Redesigning a minibinder against a putative quinol monooxygenase

The starting design was a helical minibinder of 90 residues, and its target was a putative quinol monooxygenase from Marinomonas, or possibly one domain of it.

Target sequence: MFAAKEVFKERDIEIGSGSDGTASAGLPSQFDKGYFITAELRITDPNRVEETKARFKELCAITREEAGCTLFELHEFEEEPTKLMLWERFDSEEAFHFHHNAPYTIALKDKGLTEIVSIHQSDMV

Starting binder: SDRAEAVRILERFFELLPSEELIRAVFGESGSPYEAFQEDVERVARGELSEEEVRRVLRKARRYLGQLFVVSDDIEDVEELLEALDRLLQ

Here is the predicted structure of the unmutated complex.
């Protein structure tokens, strides 16, 4: 069962050209202040790297559908095949806790396919 | 047809949920979301829903099937079904 709150949102693709609020040719910011997480993970079984990446990639897709999630991306490192980095933004600390208490998050964590090397909470300047 | 493919995918999805443990991991501890989804699928199969309503059921199925892919011990059949569903939803 998903949590009692609404768990998924329709995603709109904001085609922010960057011309409205930006002063330069740089890419527009798509983020405001929020609850940002960066987490380094280590894949625990080097024989299951591709499987682990596929499962976490799908977790990202599911998590991006959560109403309070605006960023949830998985990055890999060329010279470190068991190293992953998650880049996350939630609208609030409550939205972060919703994700971490979701059954799919808990169930994936319980498989032991990764361990958390570091986790940091931050916000936009 | 798109409806026939939708029914095939939805019926296959339930075949991939052989245990209460998997059902709880995907749908949660309450039985209500699982039962509601079963009813949605039955309505699709009986031809009771518009094309737009069928697509809403398929999008819900996509979220549940993705969760199954995340948590399942054996992902090959789930992955094949996900690919079929993604093609249908294009």
């Amino acid at each position: 069962m998903f949590a009692a709150k609404e768990v998924f949102k329709e995603r709109d693709i904001e085609i922010g050209s960057g011309s409205d609020g930006t002063a330069s040719a740089g890419l527009p910011s798509q983020f405001d202040k929020g609850y940002f997480i960066t987490a380094e993970l280590r894949i625990t079984d080097p024989n299951r790297v591709e499987e682990t990446k596929a499962r976490f990639k799908e977790l990202c897709a599911i998590t991006r559908e959560e109403a309070g999630c605006t960023l949830f991306e998985l990055h890999e490192f060329e010279e470190e095949p068991t190293k992953l980095m998650l880049w996350e933004r939630f609208d609030s600390e409550e939205a972060f806790h919703f994700h971490h208490n979701a059954p799919y998050t808990i169930a994936l964590k319980d498989k032991g396919l990764t361990e958390i090397v570091s986790i940091h909470q931050s916000d936009m300047v | 047809s798109d409806r026939a493919e939708a029914v095939r995918i939805l019926e296959r999805f339930f075949e991939l949920l052989p245990s209460e443990e998997l059902i709880r991991a995907v749908f949660g501890e309450s039985g209500s979301p699982y039962e509601a989804f079963q009813e949605d699928v039955e309505r699709v199969a009986r031809g009771e829903l518009s094309e737009e309503e069928v697509r809403r059921v398929l999008r819900k199925a996509r979220r549940y099937l993705g969760q199954l892919f995340v948590v399942s011990d054996d992902i090959e059949d789930v992955e094949e079904l996900l690919e079929a569903l993604d093609r249908l939803l294009q």

All structures and binding changes here were computed, and none was measured in the lab.

The binder lay against the target's helices mainly through the end of its helix 4. Binder Phe69 rested against target Ala54, Arg55 and Glu58; Val70 against Glu58, Leu59 and Leu108; Val71 against Tyr104 and Ala107; and Gln67 against Ile62 and Tyr104. The backbones of binder Phe69, Val70 and Ser72 hydrogen-bonded to target Arg55, and that of Val71 to Lys111. Binder Arg62 and Asp73 formed salt bridges with target Glu58 and Lys111 respectively, while binder Ile75 touched target Glu51.

Each step modified the incumbent, meaning the best design so far, and was compared with it.

1. With Y64L in place, the binder was predicted to match the incumbent. Neither tyrosine nor leucine at this helix 4 position kept a steady hold on the target, so the ring was probably dispensable for the interface. The starting design stayed.

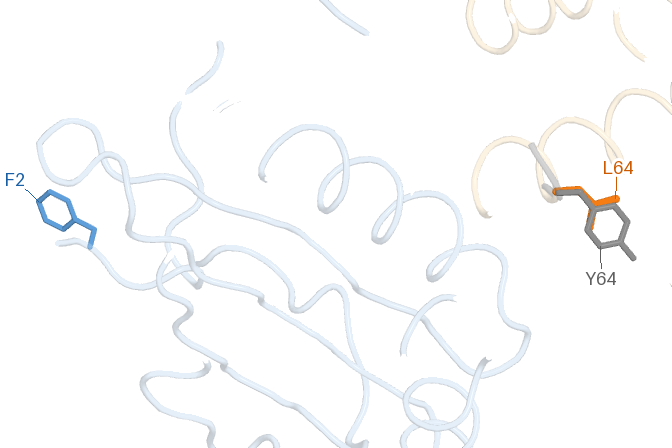
Y64L near target Phe2, with the old side chain gray, the new one orange and target residues blue. Only one of the repeated predictions is pictured each time, with dashes for its possible hydrogen bonds; only those that persist from model to model count as bonds in the text.

2. With I75T, predicted binding came out about equal to the incumbent's. In helix 5, isoleucine had leaned on target Glu51, whereas the smaller, polar threonine only grazed Arg55. The isoleucine contact was apparently worth little, and Ile75 remained.

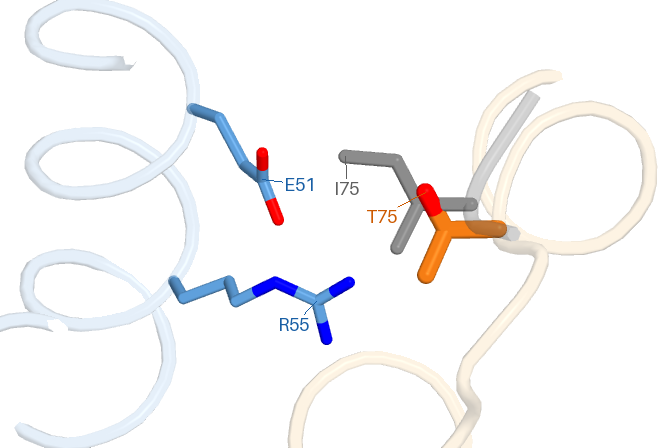
I75T with target Glu51 and Arg55.

3. Together, F69Q and I75M lowered predicted affinity and were dropped. The variant could not be placed reliably on the target. Exchanging the ring that covered target Ala54, Arg55 and Glu58 for a flexible, polar glutamine was the likelier cause, since position 75 had just tolerated a change, but neither substitution was tried alone.

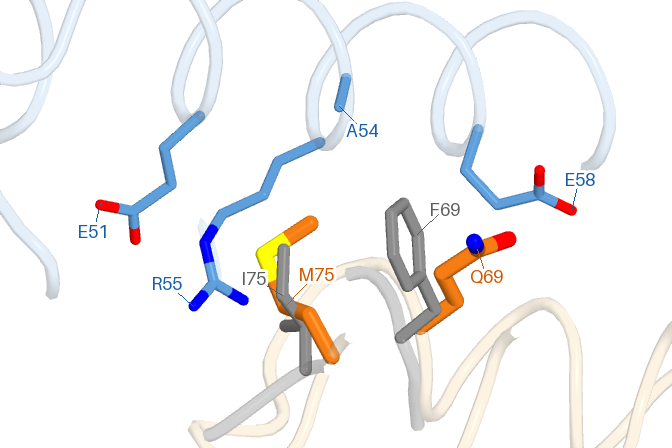
F69Q and I75M with target Glu51, Ala54, Arg55 and Glu58.

4. Taken as a pair, Q67V and F69Y appeared binding-neutral in the prediction, so the incumbent stood. The binder moved somewhat, yet its Tyr69 reproduced all the phenylalanine's contacts, suggesting that either aromatic ring fitted there. Binder Val67 still met target Ile62 but no longer reached Tyr104.

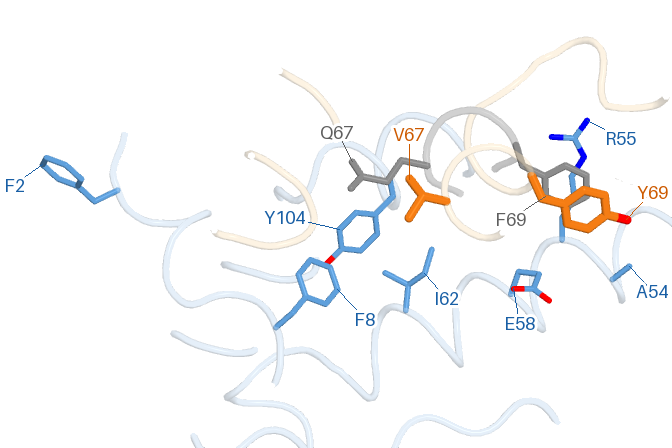
Q67V and F69Y with target Ala54, Arg55, Glu58, Ile62 and Tyr104.

5. With S72P, the target was expected to be held far more weakly, and the substitution was discarded. Binder Ser72, in the loop after helix 4, had made a backbone hydrogen bond to target Arg55; the variant had no trustworthy bound arrangement. Proline restricts backbone angles and lacks an amide hydrogen, so it may have distorted the turn around that arginine.

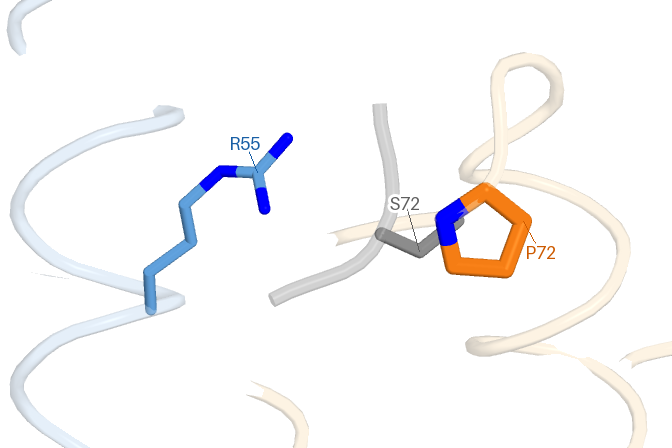
S72P and target Arg55, with the variant overlaid on the earlier design's pose.

6. With R63D and D73H in place, the binder was predicted to fall far short of the incumbent, which stayed. Its position on the target became uncertain. Binder Arg63 had made no lasting contact, but Asp73 had paired with target Lys111, a salt bridge that a mostly neutral histidine would not replace. The charge reversal at 63 could also have contributed.

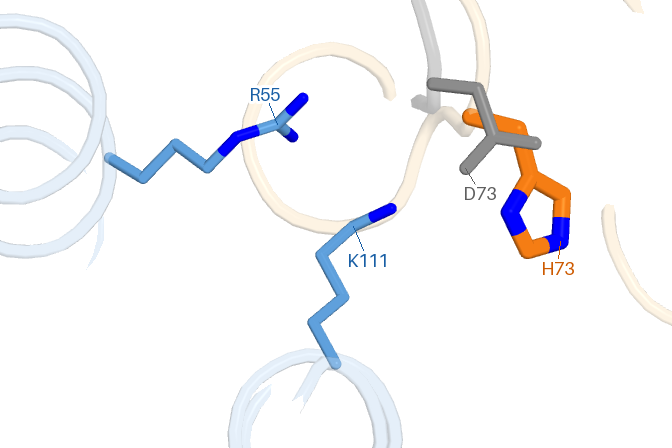
D73H with target Arg55 and Lys111.

7. With V70A and A84R, computed binding came out weaker, and both were left behind. Binder Val70 had nestled against target Glu58, Leu59 and Leu108, while Ala84 in helix 5 had no regular contact. The variant gave no dependable complex to inspect, but alanine plausibly left the hydrophobic patch by the two leucines underfilled.

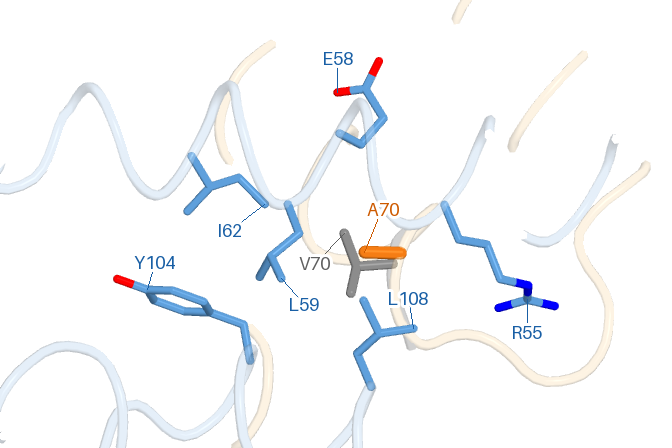
V70A with target Arg55, Glu58, Leu59 and Leu108.

8. I75F raised predicted affinity by a large margin and became the incumbent. Where isoleucine had reached only target Glu51, phenylalanine spread across Glu51, Ala54 and Arg55. A broad ring can cover a small alanine and the carbon stems of neighboring charged residues. That extra coverage would explain the gain, and also why threonine had offered none.

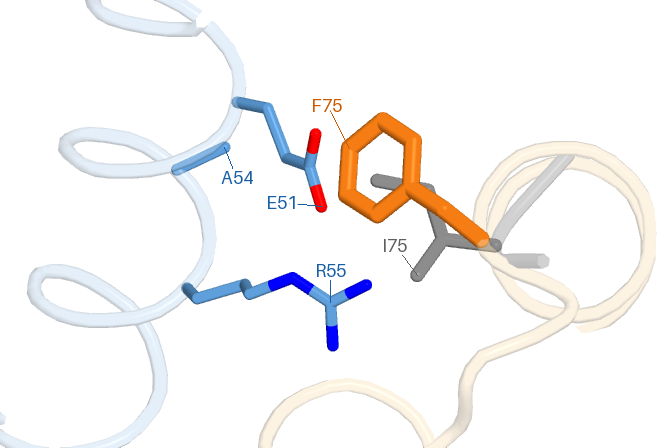
I75F with target Glu51, Ala54 and Arg55.

9. Taken on its own, G66F appeared to strongly disfavor binding in the model and was not kept. Binder Gly66 in helix 4 had just brushed target Glu58 and Ile62, and with phenylalanine no convincing docking emerged. The helices probably passed too close there to admit a ring.

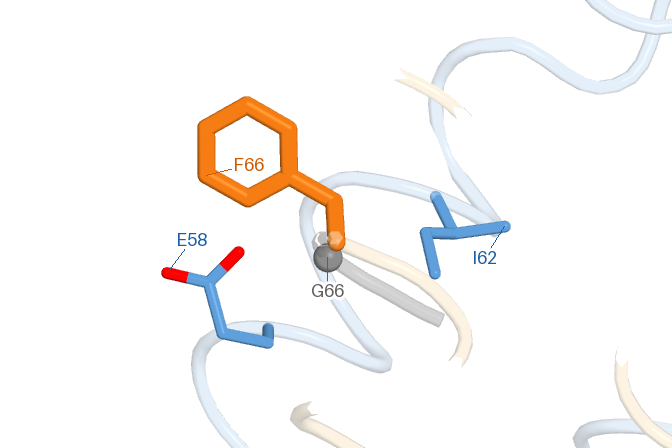
G66F with target Glu58 and Ile62.

10. With R63F and Q67A, the target was expected to be held more tightly, and both joined the incumbent. Binder Arg63 had only skimmed target Phe8, Lys9, Glu10 and Glu65, whereas Phe63 settled against Phe8, Ile62, Glu65 and Tyr104, a largely hydrophobic setting suited to a ring. Binder Ala67 gave up Ile62 but kept Tyr104, and binder Ala25 in helix 2 gained a backbone-to-backbone hydrogen bond with that tyrosine. The smaller alanine may have made room, though the credit could not be divided.

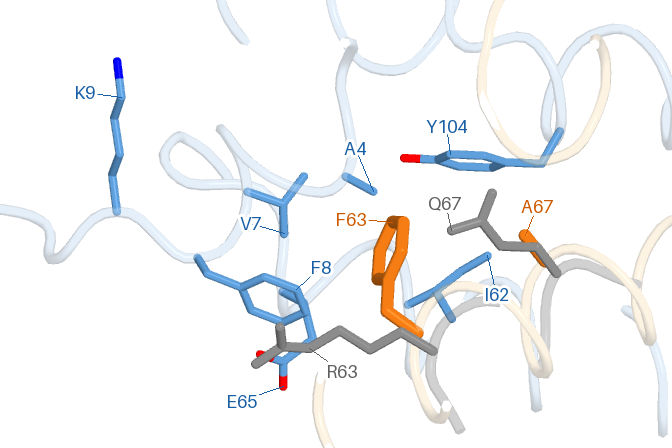
R63F and Q67A with target Phe8, Ile62, Glu65 and Tyr104.

11. With F27W and A36V in place, the binder was predicted to underperform the incumbent badly, so neither was retained. In helix 2, Trp27 reached target Met1, where phenylalanine had had no steady partner; in helix 3, Val36 lost alanine's faint touch on target Lys5. Binder Ala25, Phe63 and Ala67 all let go of target Tyr104, suggesting that the added bulk disturbed that cluster.

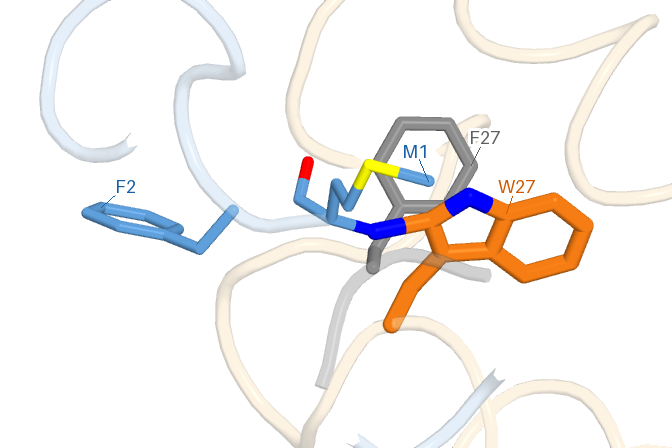
F27W with target Met1 and Phe2.

12. With F69K and L82K, predicted binding came out weaker, and the incumbent stood. Binder Lys69 made a salt bridge with target Glu58 but lost the Ala54 contact and the backbone bond to Arg55. In helix 5, Lys82 hardly reached Glu58, which leucine had rested against, and binder Arg62 lost its own bridge to it. The new charge pair seemingly just displaced an old one while sacrificing packing.

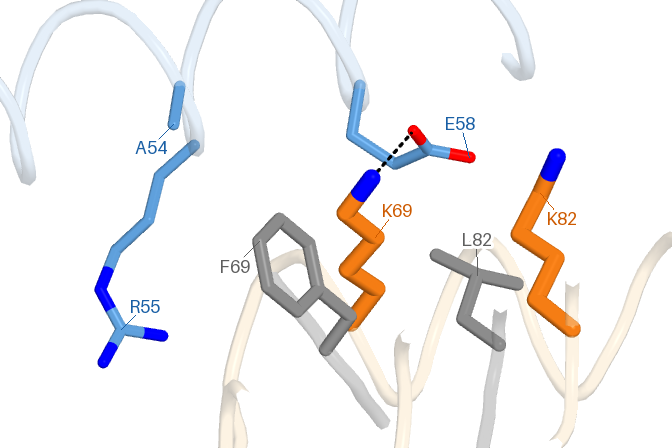
F69K and L82K with target Ala54, Arg55 and Glu58.

13. G66I with S72T sharply lowered predicted affinity, and both were dropped. Binder Ile66 pressed against target Ala61 and Ile62, and Thr72 kept the backbone bond to Arg55, but the binder was displaced. Its Arg62 switched from target Glu58 to Glu65, and its Phe69 lost Ala54 and the bond to Arg55. New contacts from binder Ala67 to target Ile62 and Val71 to Arg55 did not compensate. As in step 9, bulk at 66 was the likely problem.

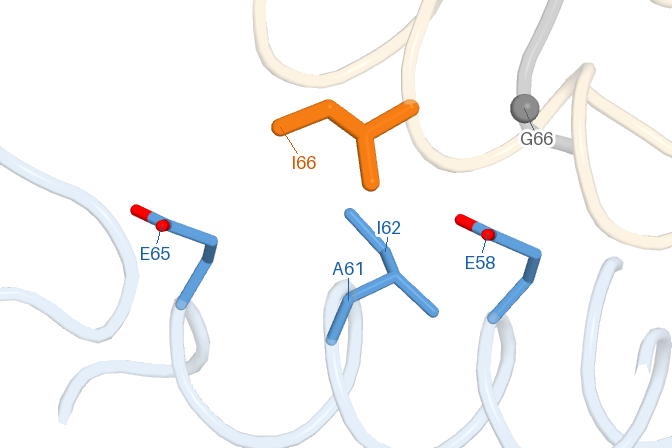
G66I with target Glu58, Ala61, Ile62 and Glu65.

14. Taken together, G66R and V70E appeared highly unfavorable for predicted binding and were set aside. No reliable complex resulted, and either substitution could have been responsible. Arginine put a long side chain where glycine had sat close to the target, while glutamate brought a negative charge toward target Leu59, Leu108 and the like-charged Glu58.

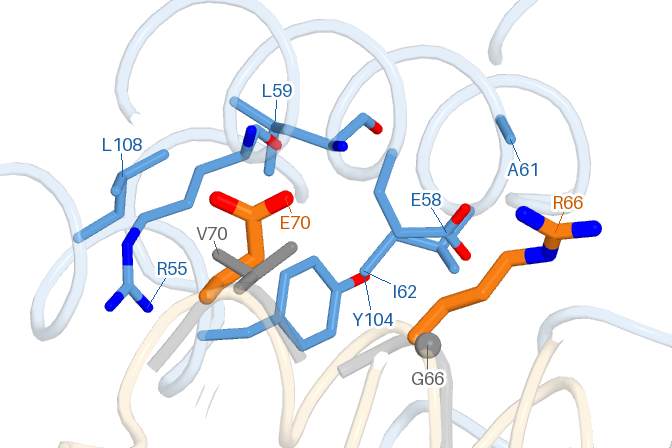
G66R and V70E with target Glu58, Leu59, Ile62 and Leu108, the variant overlaid on the earlier design's pose.

15. With G28I and R62Q, the target was expected to be held far more weakly, leaving the incumbent unchanged. Binder Ile28 lost the loop glycine's light contact with target Pro103, and neutral Gln62 lost the salt bridge to target Glu58. The binder repositioned, and its Ala25, Phe63 and Ala67 again parted from target Tyr104. A stiffer loop, the missing charge or both may have caused this.

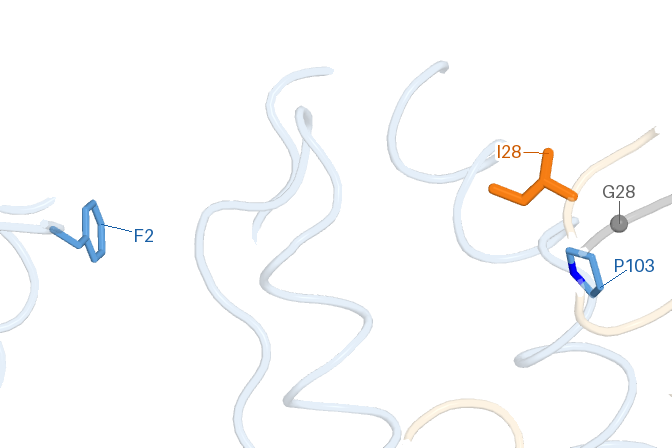
G28I with target Phe2 and Pro103.

16. With R24E and V78A in place, the binder was predicted to outbind the incumbent and replaced it. Binder position 24 in helix 2 only grazed target Pro103 before and after, and position 78 in helix 5 had no steady target contact in either form. The binder sat a little differently, but the contacts did not explain the gain.

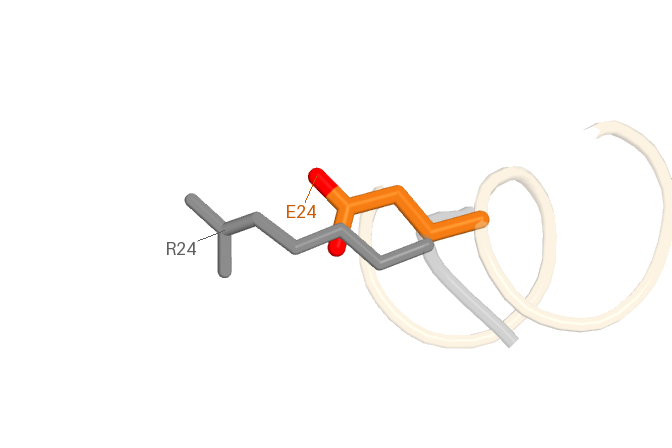
R24E, with no target residue near enough to draw.

17. With F27Y and R56Y, computed binding came out far weaker, and neither was carried forward. Binder Tyr27 came lightly against target Pro103, and Tyr56 in helix 4 lay on target Phe8, where arginine had only brushed Glu10. As the binder shifted, its Arg59 paired with target Glu65 and its Lys60 met Phe8, but its Phe75 left Ala54 and its Leu82 left Glu58. Peripheral gains apparently came at the expense of helix 5's grip.

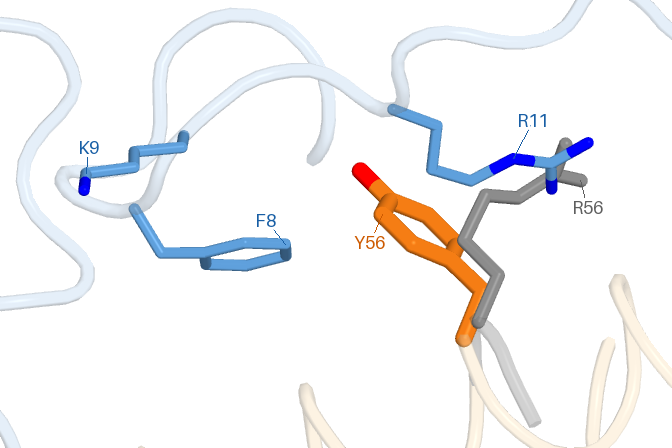
R56Y with target Phe8, Lys9 and Arg11, the old binder overlaid on the new pose.

18. A25G greatly lowered predicted affinity and was not adopted. The backbone bond from binder Ala25 to target Tyr104 vanished, leaving glycine just skimming Pro103. The binder moved, its Phe63 and Ala67 both lost Tyr104, and Phe63 picked up target Ala4. Glycine can make the same backbone bond, so its flexibility probably loosened the helix that positioned it.

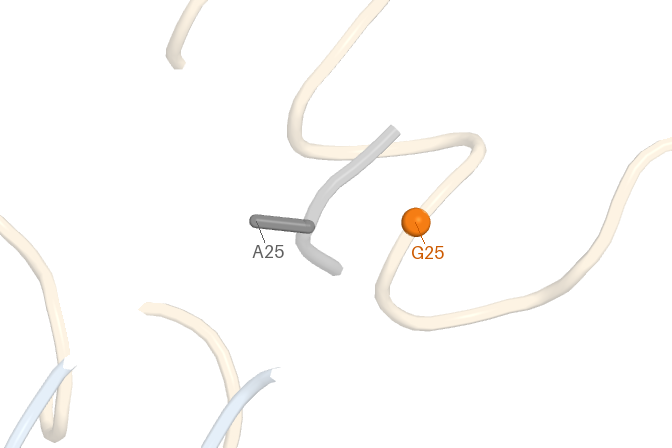
A25G, the old binder overlaid on the new pose, with no target residue near enough to draw.

The best design came from step 16 and carried R24E, R63F, Q67A, I75F and V78A. It was predicted to bind far better than the start, with a confidently modelled interface.

Final binder: SDRAEAVRILERFFELLPSEELIEAVFGESGSPYEAFQEDVERVARGELSEEEVRRVLRKARFYLGALFVVSDDFEDAEELLEALDRLLQ

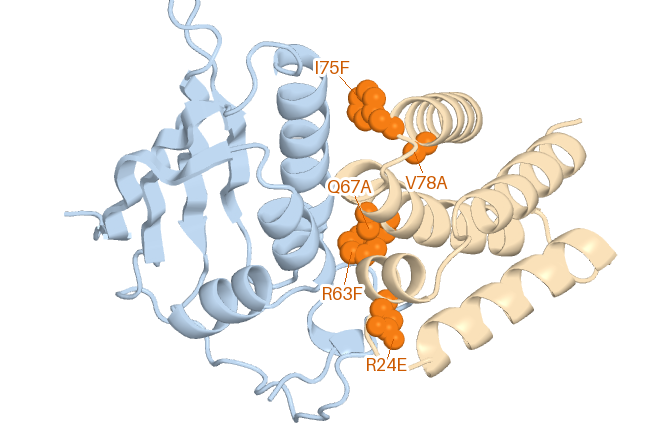
The whole final complex, with the target pale blue, the binder pale orange and side chains that differ from the start as orange spheres.

The predictions favored a hydrophobic center at the end of binder helix 4: valines at 70 and 71 against target Leu59, Leu108, Tyr104 and Ala107, with an aromatic ring at 69 over Ala54 and Glu58. On one flank, they favored binder Phe75 across target Glu51, Ala54 and Arg55, the clearest single gain. On the other, they favored binder Phe63 with a small Ala67 around target Tyr104, and Ala25 supplying a backbone bond to it.

The favored designs also kept the backbone bonds to target Arg55 and Lys111, a positive residue at binder position 62 and a leucine at 82 for target Glu58, and a negative residue at 73 for Lys111.

The predictions argued against proline at binder position 72, glycine at 25 and anything bulky in place of Gly66. Less certainly, because these came in pairs, they disfavored losing the ring at 69, shrinking or charging Val70, and enlarging Phe27 or Gly28. New contacts at the rim did not pay when the binder lost established ones to make them.